# Shaping a nanobody against a YciI family protein

The target was a YciI family protein from Amycolatopsis: MWYLTIQRWTGDRQKALSELVEDHLAWMAEQLRAGNVLLAGPSADMELGIVVFRAENQAEADELCRADPFVAAGYREFDLIAWDVHQLFGVNASRLPPRTGNSTGPGS

The starting nanobody, numbered sequentially along its chain: EVQLAESGGGLVEPGGSLRLSCAASGRTSGIFFMGWGRQAPGKQRELVATIMILGAADYVDSVKGRFTISRDNAKNTVYLQMNSLKPEDTAVYYCNAITEDDLLLLTFSWGQGTQVTVSS

Computed backbone of the complex, before any changes:
């Protein structure tokens, strides 16, 4: 089952990054190695963290989100959406054509 | 791997200005986040300023209004303009970046550091 999480800062972002960014990246790397993450990144304005991932059920997805060091330390809160994904491109960005305009850019 | 090279540190009087530069080289295609941290004697390293590829920037409260981060994406270079320097700004300043490693995983990299000393 696919899930979308949208994570919002509730605490001091610079303090969270200073203290926990390496732990957060390690948490993400673990999920990527397990093959669970399709897309991940911040919004362009830094206000949101957005991850599209798979889990067995919503309880597992919730547990994964709560294990993010930023969430566990209380710097972020999250929304979790079970997502019925109908269209999926190949996950390798090298298959996308080079951008010649804005209409074909990857989303975040 | 990404290599980060800082320059522009030095000795300056209180109220003075310095401009730090950090050039990224090597595997630069995956740089999404660049910034500056600092470590004062006896303190932990803290992030001071960050900048995203599209220009959104954030600062620690103690430097807001005095420091400005900017980047030149064509040169993979980030700058920190430091104005109205105070003795408490004395630290080793480190460039940082979030980049892709050889396994396409994101990693947080630090440069070698450049000393900034604010003293009369």
């Amino acid at each position: 089952m696919w899930y979308l999480t949208i994570q919002r800062w509730t605490g001091d972002r610079q303090k969270a990054l200073s203290e926990l960014v390496e732990d957060h990246l390690a948490w993400m790397a673990e999920q990527l190695r397990a093959g669970n993450v399709l897309l991940a990144g911040p919004s362009a304005d830094m206000e949101l963290g957005i991850v599209v991932f798979r889990a067995e059920n919503q309880a597992e997805a919730d547990e994964l989100c709560r294990a993010d060091p930023f969430v566990a330390a209380g710097y972020r809160e999250f929304d979790l959406i079970a997502w019925d994904v109908h269209q999926l491109f190949g996950v390798n960005a090298s298959r996308l054509p080079p951008r010649t305009g804005n209409s074909t850019g990857p989303g975040s | 791997e990404v290599q980060l090279a800082e320059s522009g540190g030095g000795l300056v009087e209180p109220g003075g200005s310095l401009r730090l530069s950090c050039a990224a080289s090597g595997r630069t295609s995956g740089i999404f986040f660049m910034g500056w941290g600092r470590q004062a004697p006896g303190k932990q390293r803290e992030l001071v300023a960050t900048i995203m590829i599209l220009g959104a920037a954030d600062y620690v409260d103690s430097v807001k209004g005095r420091f400005t981060i900017s980047r030149d994406n064509a040169k993979n270079t980030v700058y920190l303009q430091m104005n109205s320097l105070k003795p408490e700004d004395t630290a080793v300043y480190y460039c940082n970046a979030i980049t892709e490693d050889d396994l396409l995983l994101l990693t947080f990299s630090w440069g070698q550091g450049t000393q900034v000393t604010v003293s009369s």

All structures and binding effects described here are computed predictions, however plausible, and none was measured.

## Across the binding loops

The F33S+T50Q+L54K+F108Y variant was predicted to bind far less well than the starting design. In the original binder, F33 in CDR1 had rested on target L17, T50 in CDR2 had hydrogen-bonded to target Q14, L54 had grazed target A44, and F108 in CDR3 had covered target V21 and E22. The variant found no reliable pose, so no single swap could be blamed.

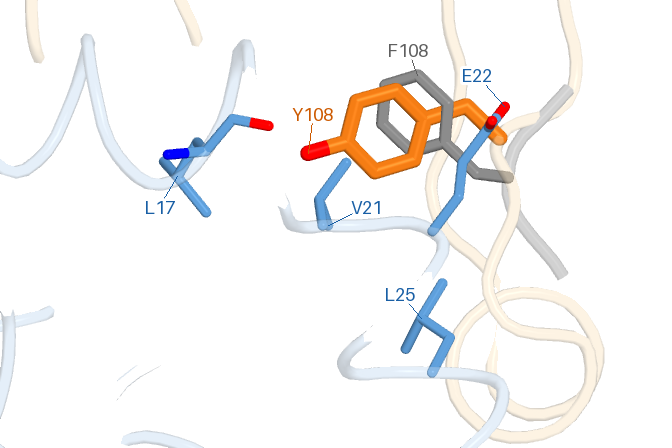
F108Y laid onto the earlier pose near target L17, V21, E22 and L25, with the old side chain gray, the new orange and the target blue. Only one of the repeated predictions is pictured each time, with dashes for its possible hydrogen bonds; a bond that most other predictions lack is treated as absent in the text.

Variant M52F+L105I brought essentially no change in predicted affinity. In CDR2, F52 kept methionine's contact with target M46 but lost P42. In CDR3, I105 added target A29 to leucine's contacts with target L32 and R33. Gains and losses may have cancelled, and the starting sequence remained the working design.

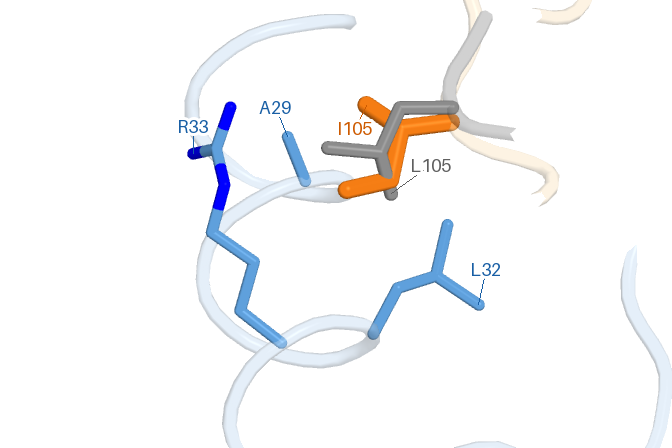
L105I beside target A29, L32 and R33.

M52F+A56S+L105I strengthened the modelled interaction and became the working design. F52 now lay against target L17 and M46, and I105 against A29 and R33. A56 in CDR2 had leaned on target D45 and M46, whereas serine held no lasting contact. Only A56S separated this variant from the previous one, so it appeared to tip the balance in this background. Its effect may have been indirect, since binder I53 and L54 settled against target A44 and binder F33 moved from target L17 to P42.

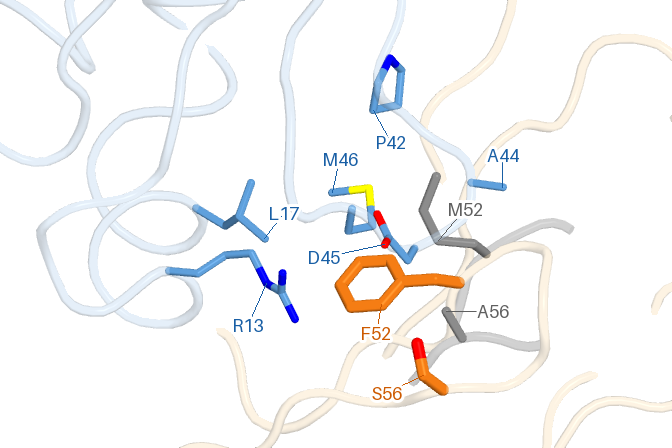
M52F and A56S near target R13, L17, P42, A44, D45 and M46.

The predicted interface for F33Y+Y59R+F108L was far worse than that of the working design. F33 had been lying on target P42 and M46, Y59 in CDR2 had skimmed target Q14, and F108 had covered target V21 and E22. A hydroxyl might have been unwelcome among the nonpolar neighbours of position 33, but without a dependable pose this remained a guess.

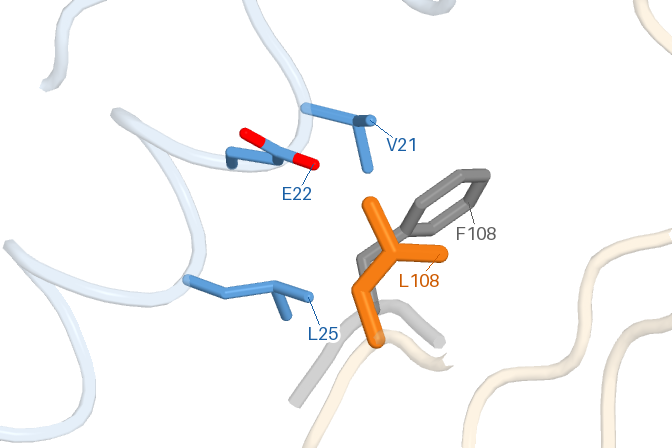
F108L laid onto the earlier pose near target V21, E22 and L25.

## CDR2 and the target's two arginines

The D58P+Y59K variant fell far short of the working design in predicted binding. D58 in CDR2 had formed a salt bridge with target R13 and leaned on Q14. Proline removed that negative charge and restricted the backbone, while lysine put a positive charge next door. Either could explain why no convincing pose emerged.

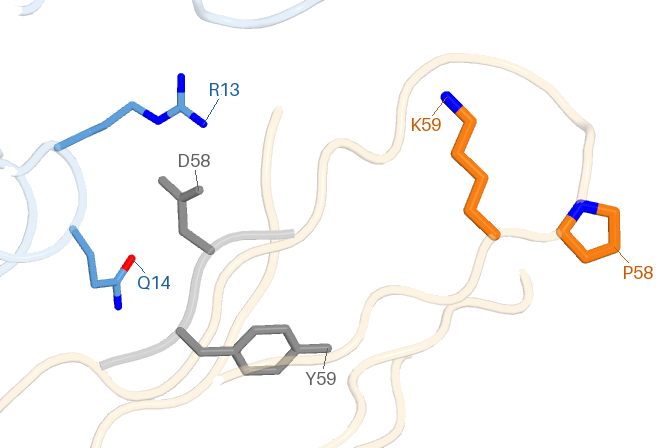
D58P and Y59K laid onto the earlier pose near target R13 and Q14.

Variant L54N+L103E+L106D+F108I gave a gain in computed affinity, and all four swaps were carried forward. L103 in CDR3 had made no stable contact, but glutamate formed a salt bridge with target R33. Position 54 moved from target A44 to M46, and position 108 exchanged target V21 for L25 while keeping E22. D106, like the leucine before it, only brushed target L25. Binder T50 also regained its hydrogen bond to target Q14. The new charge pair was an attractive explanation, though it was never tested alone.

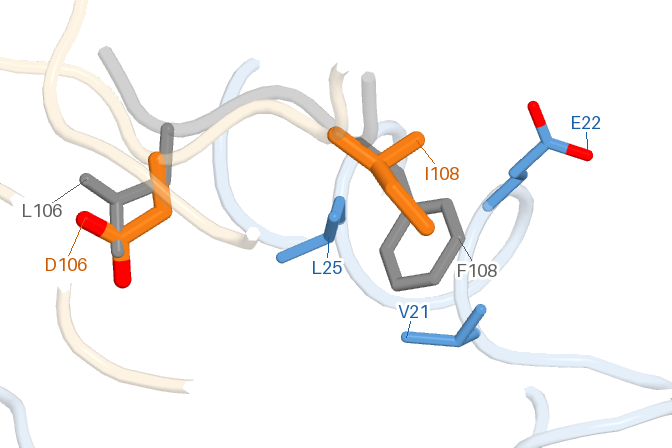
F108I and L106D near target V21, E22 and L25.

I53V+N54F+Y59W+T107G greatly weakened the predicted interaction. N54 had rested on target M46, while I53, Y59 and T107 had only grazed target M46, Q14 and L25, respectively. No trustworthy pose was found. Larger rings in CDR2 or a looser, glycine-containing CDR3 could have disturbed the fit.

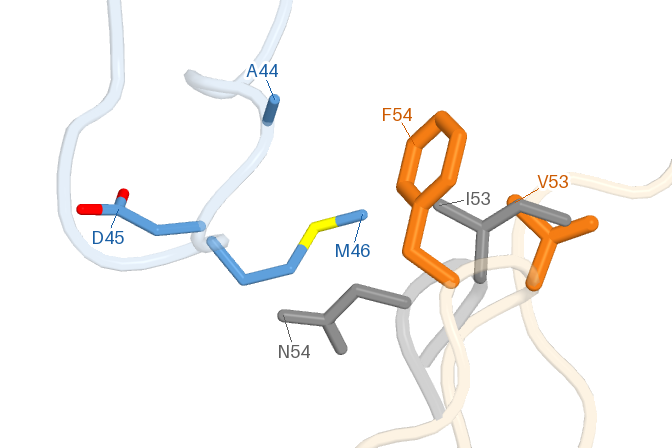
N54F and I53V laid onto the earlier pose near target A44, D45 and M46.

For T50N+D58E+E103Y, the modelled interface was much poorer than the working design's. All three positions had made polar contacts: T50 with target Q14, D58 with R13, and E103 with R33. Tyrosine could not supply the charge at 103, and the other swaps altered the reach of hydrogen-bonding groups. With no reliable pose, their shares of the loss were unknown.

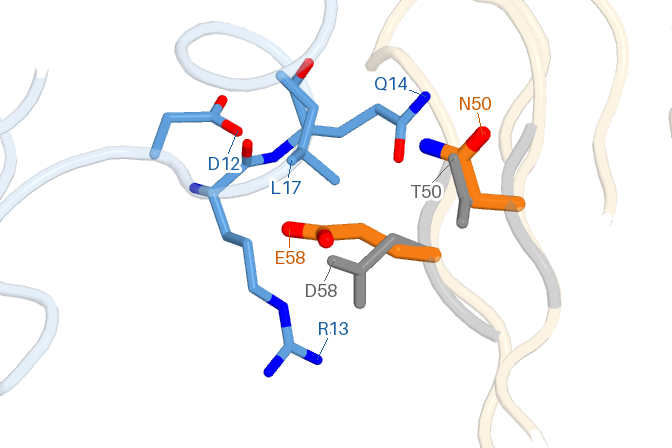
D58E and T50N laid onto the earlier pose near target D12, R13, Q14 and L17.

## The target loop from P42 to M46

The I53Y+N54I variant underperformed the working design in predicted binding. Y53 lost isoleucine's faint touch on target M46, and I54 lay against target A44 and D45 instead of M46. Further away, the backbone hydrogen bond between framework L47 and target Q14 disappeared, as did binder T50's packing on target L17. This suggested a shift extending beyond the edited loop.

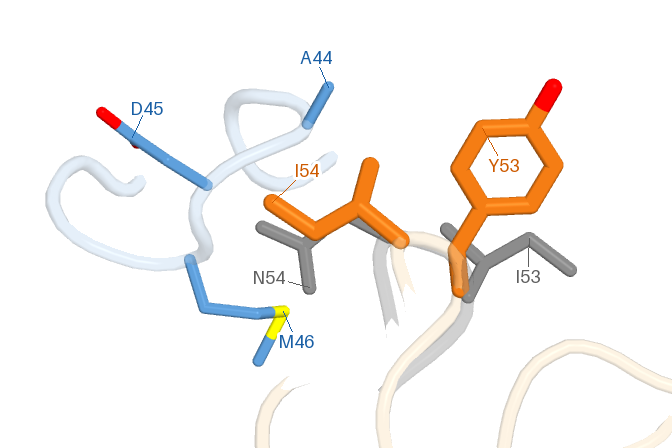
N54I and I53Y near target A44, D45 and M46.

Variant N54Y+I105M showed a loss in predicted affinity. Y54 left target M46 for A44, while M105 kept target A29 and L32 but lost R33. The same L47 and T50 contacts vanished again. Both variants had replaced N54, hinting that its small polar side chain suited this loop better than a larger or greasier one.

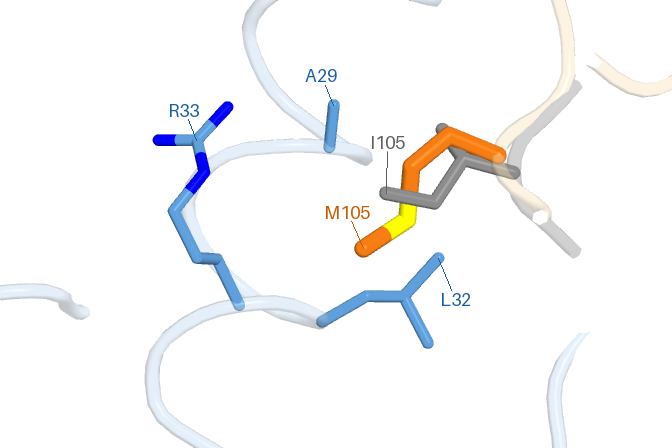
I105M beside target A29, L32 and R33.

F32L+I98V strengthened the computed interaction and became the working design. Binder F32 in CDR1 had held no steady contact, whereas leucine reached target P42, a natural partner for a nonpolar side chain. In CDR3, the shorter V98 kept isoleucine's contact with target L25. Although binder F33 lost target M46, the smaller side chains may have let the surfaces fit more closely.

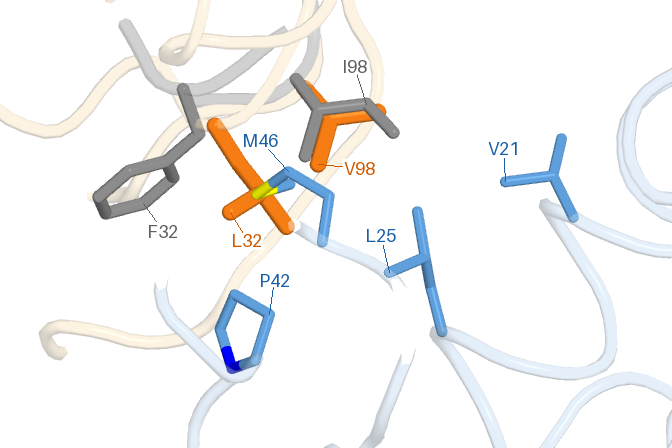
I98V and F32L near target V21, L25, P42 and M46.

## Around target L17 and beyond

The predicted interface for F33I+F52V was far worse than the working design's. Both binder phenylalanines had pressed on target L17, with F52 also reaching R13 and M46. The replacements were still hydrophobic, yet gave no credible pose, suggesting that ring size or shape mattered at one or both positions.

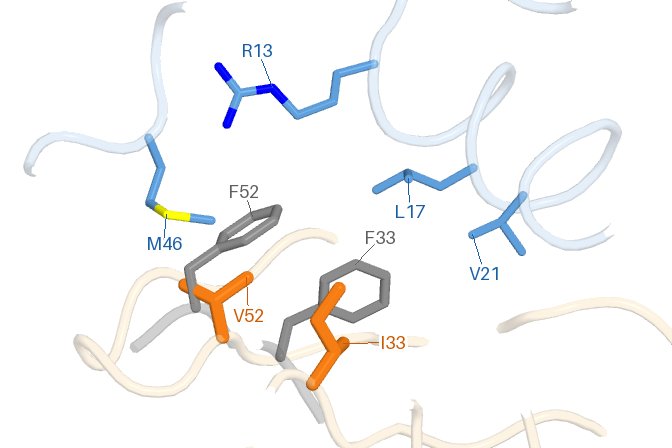
F52V and F33I laid onto the earlier pose near target R13, L17, V21 and M46.

The T28V+A57I variant outperformed the working design in predicted binding and replaced it. Neither position 28 in CDR1 nor 57 in CDR2 touched the target steadily before or after, and binder T50 lost its packing on target L17. The contacts did not explain the gain.

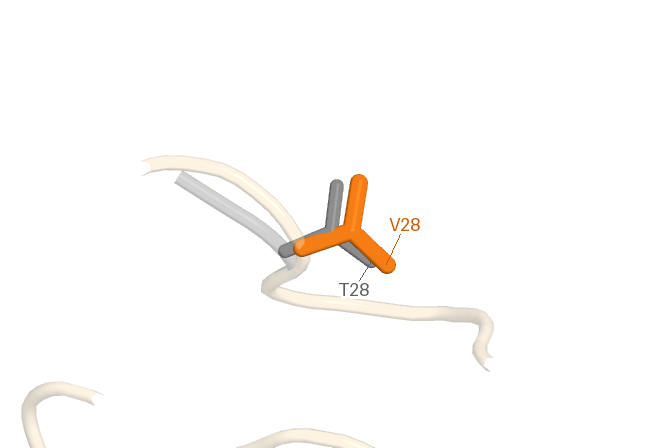
T28V, with no target residue close enough to be drawn.

Variant V28T+F33W+S56G suffered a large loss in computed affinity. Position 28 stayed clear of the target, and G56 lost serine's light touches on target R13 and M46. W33 gave up phenylalanine's contact with target L17 and merely skimmed V21. Binder L32 also lost target P42, and N54 lost M46. The bulky tryptophan may have unsettled the fit, though glycine could also have loosened CDR2.

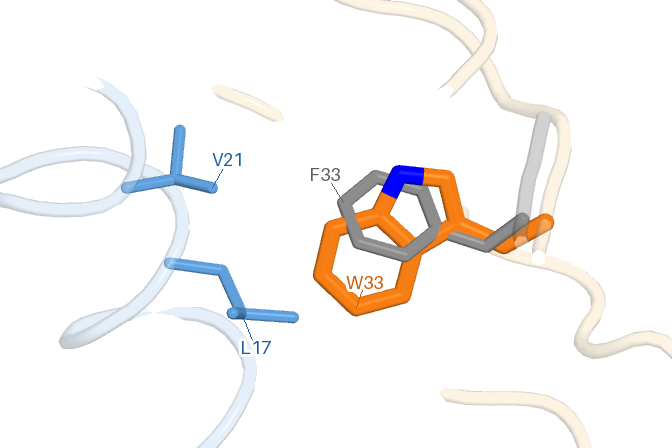
F33W near target L17 and V21.

## From target R13 to the helix bearing L25 and R33

D58N+Y59S sharply weakened the modelled interaction. N58 still leaned on target Q14, and S59 grazed it as tyrosine had, but the salt bridge to target R13 was gone. Asparagine is close to aspartate in shape and lacks its charge, so this pointed to the value of the charge pair. Losing the Y59 ring could also have contributed.

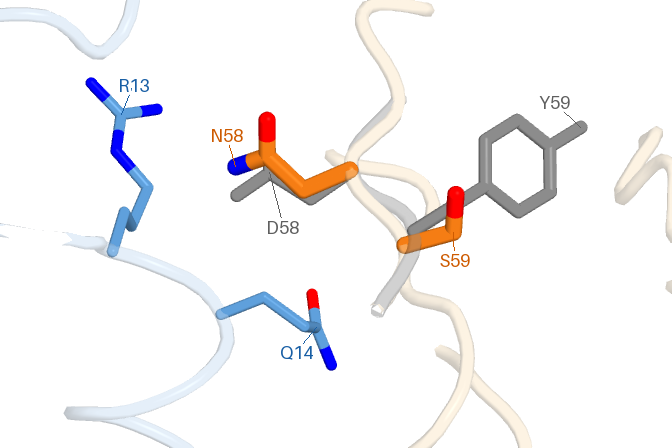
D58N and Y59S near target R13 and Q14.

For D58W+I105L, the computed interface was much worse than that of the working design, and no dependable pose emerged. Tryptophan replaced the partner of target R13 with a large neutral ring. I105 had rested on target A29, L32 and R33, but leucine had occupied that site in the starting design, making D58W the likelier cause.

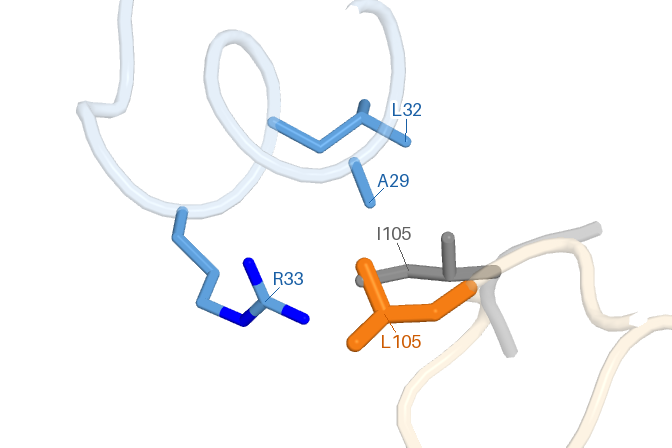
I105L laid onto the earlier pose near target A29, L32 and R33.

The L32Y+I108N variant was predicted to bind less well than the working design. Binder Y32 kept target P42 but lost M46. N108 gained a hydrogen bond to target E22 while giving up isoleucine's contact with L25, and binder I105 slipped off target L32. The added hydrogen bond apparently did not repay the lost nonpolar packing.

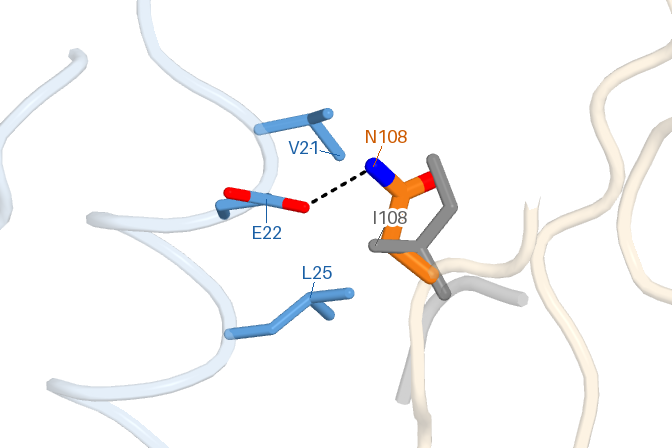
I108N near target V21, E22 and L25.

Variant N54R+V98L+D106L+I108W showed a steep drop in predicted affinity, with no reliable pose. In the working design, N54 had hydrogen-bonded to the backbone of target A44 and D45, an arrangement the much longer arginine might not match. V98 and I108 had packed on target L25, and D106 had brushed it. Enlarging several side chains around that one leucine may have crowded it.

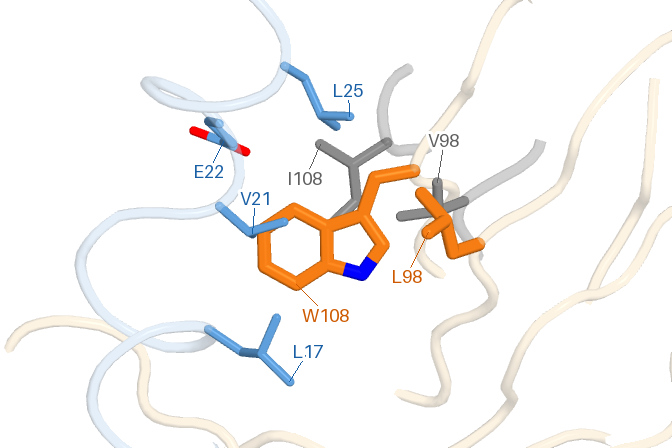
I108W and V98L laid onto the earlier pose near target L17, V21, E22 and L25.

## The assembled interface

The best design overall carried T28V+F32L+M52F+L54N+A56S+A57I+I98V+L103E+L105I+L106D+F108I. It was predicted to bind far better than the start, with a confidently modelled interface.

Its sequence was: EVQLAESGGGLVEPGGSLRLSCAASGRVSGILFMGWGRQAPGKQRELVATIFINGSIDYVDSVKGRFTISRDNAKNTVYLQMNSLKPEDTAVYYCNAVTEDDELIDTISWGQGTQVTVSS

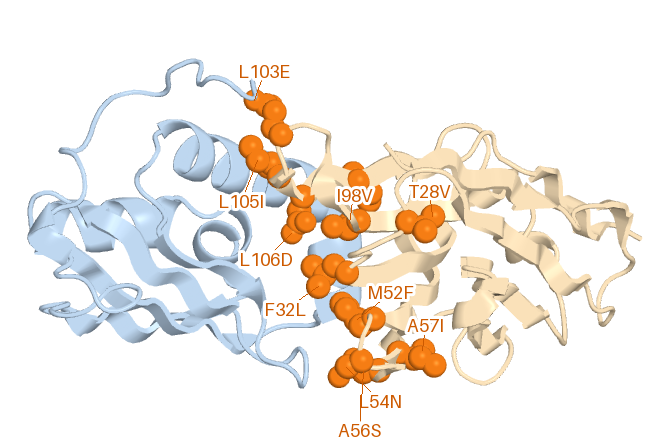
The final complex, with the target pale blue, the binder pale orange and side chains differing from the start as orange spheres.

## What this target wants

The predictions favored a nonpolar core flanked by two salt bridges, from binder D58 to target R13 and from binder E103 to target R33. In the core, they favored phenylalanines at binder 33 and 52 against target L17, and leucine at binder 32 against target P42 and M46. In CDR3, they favored compact, branched side chains: V98 and I108 on target L25, and I105 on target A29, L32 and R33.

The preferred polar contacts came from binder N54 to the backbone of target A44 and D45, T50 to target Q14, and the L47 backbone to target Q14 and S18. Framework D61 sat near the like-charged target D12, a possible repulsion that was never tested.

Because swaps came in groups, the cautions are inferences. The predictions favored leaving F33, D58 and Y59 alone, since every variant that changed one fared far worse. They also argued against bulky or greasy replacements for N54, crowding target L25, and trading nonpolar packing there for a hydrogen bond.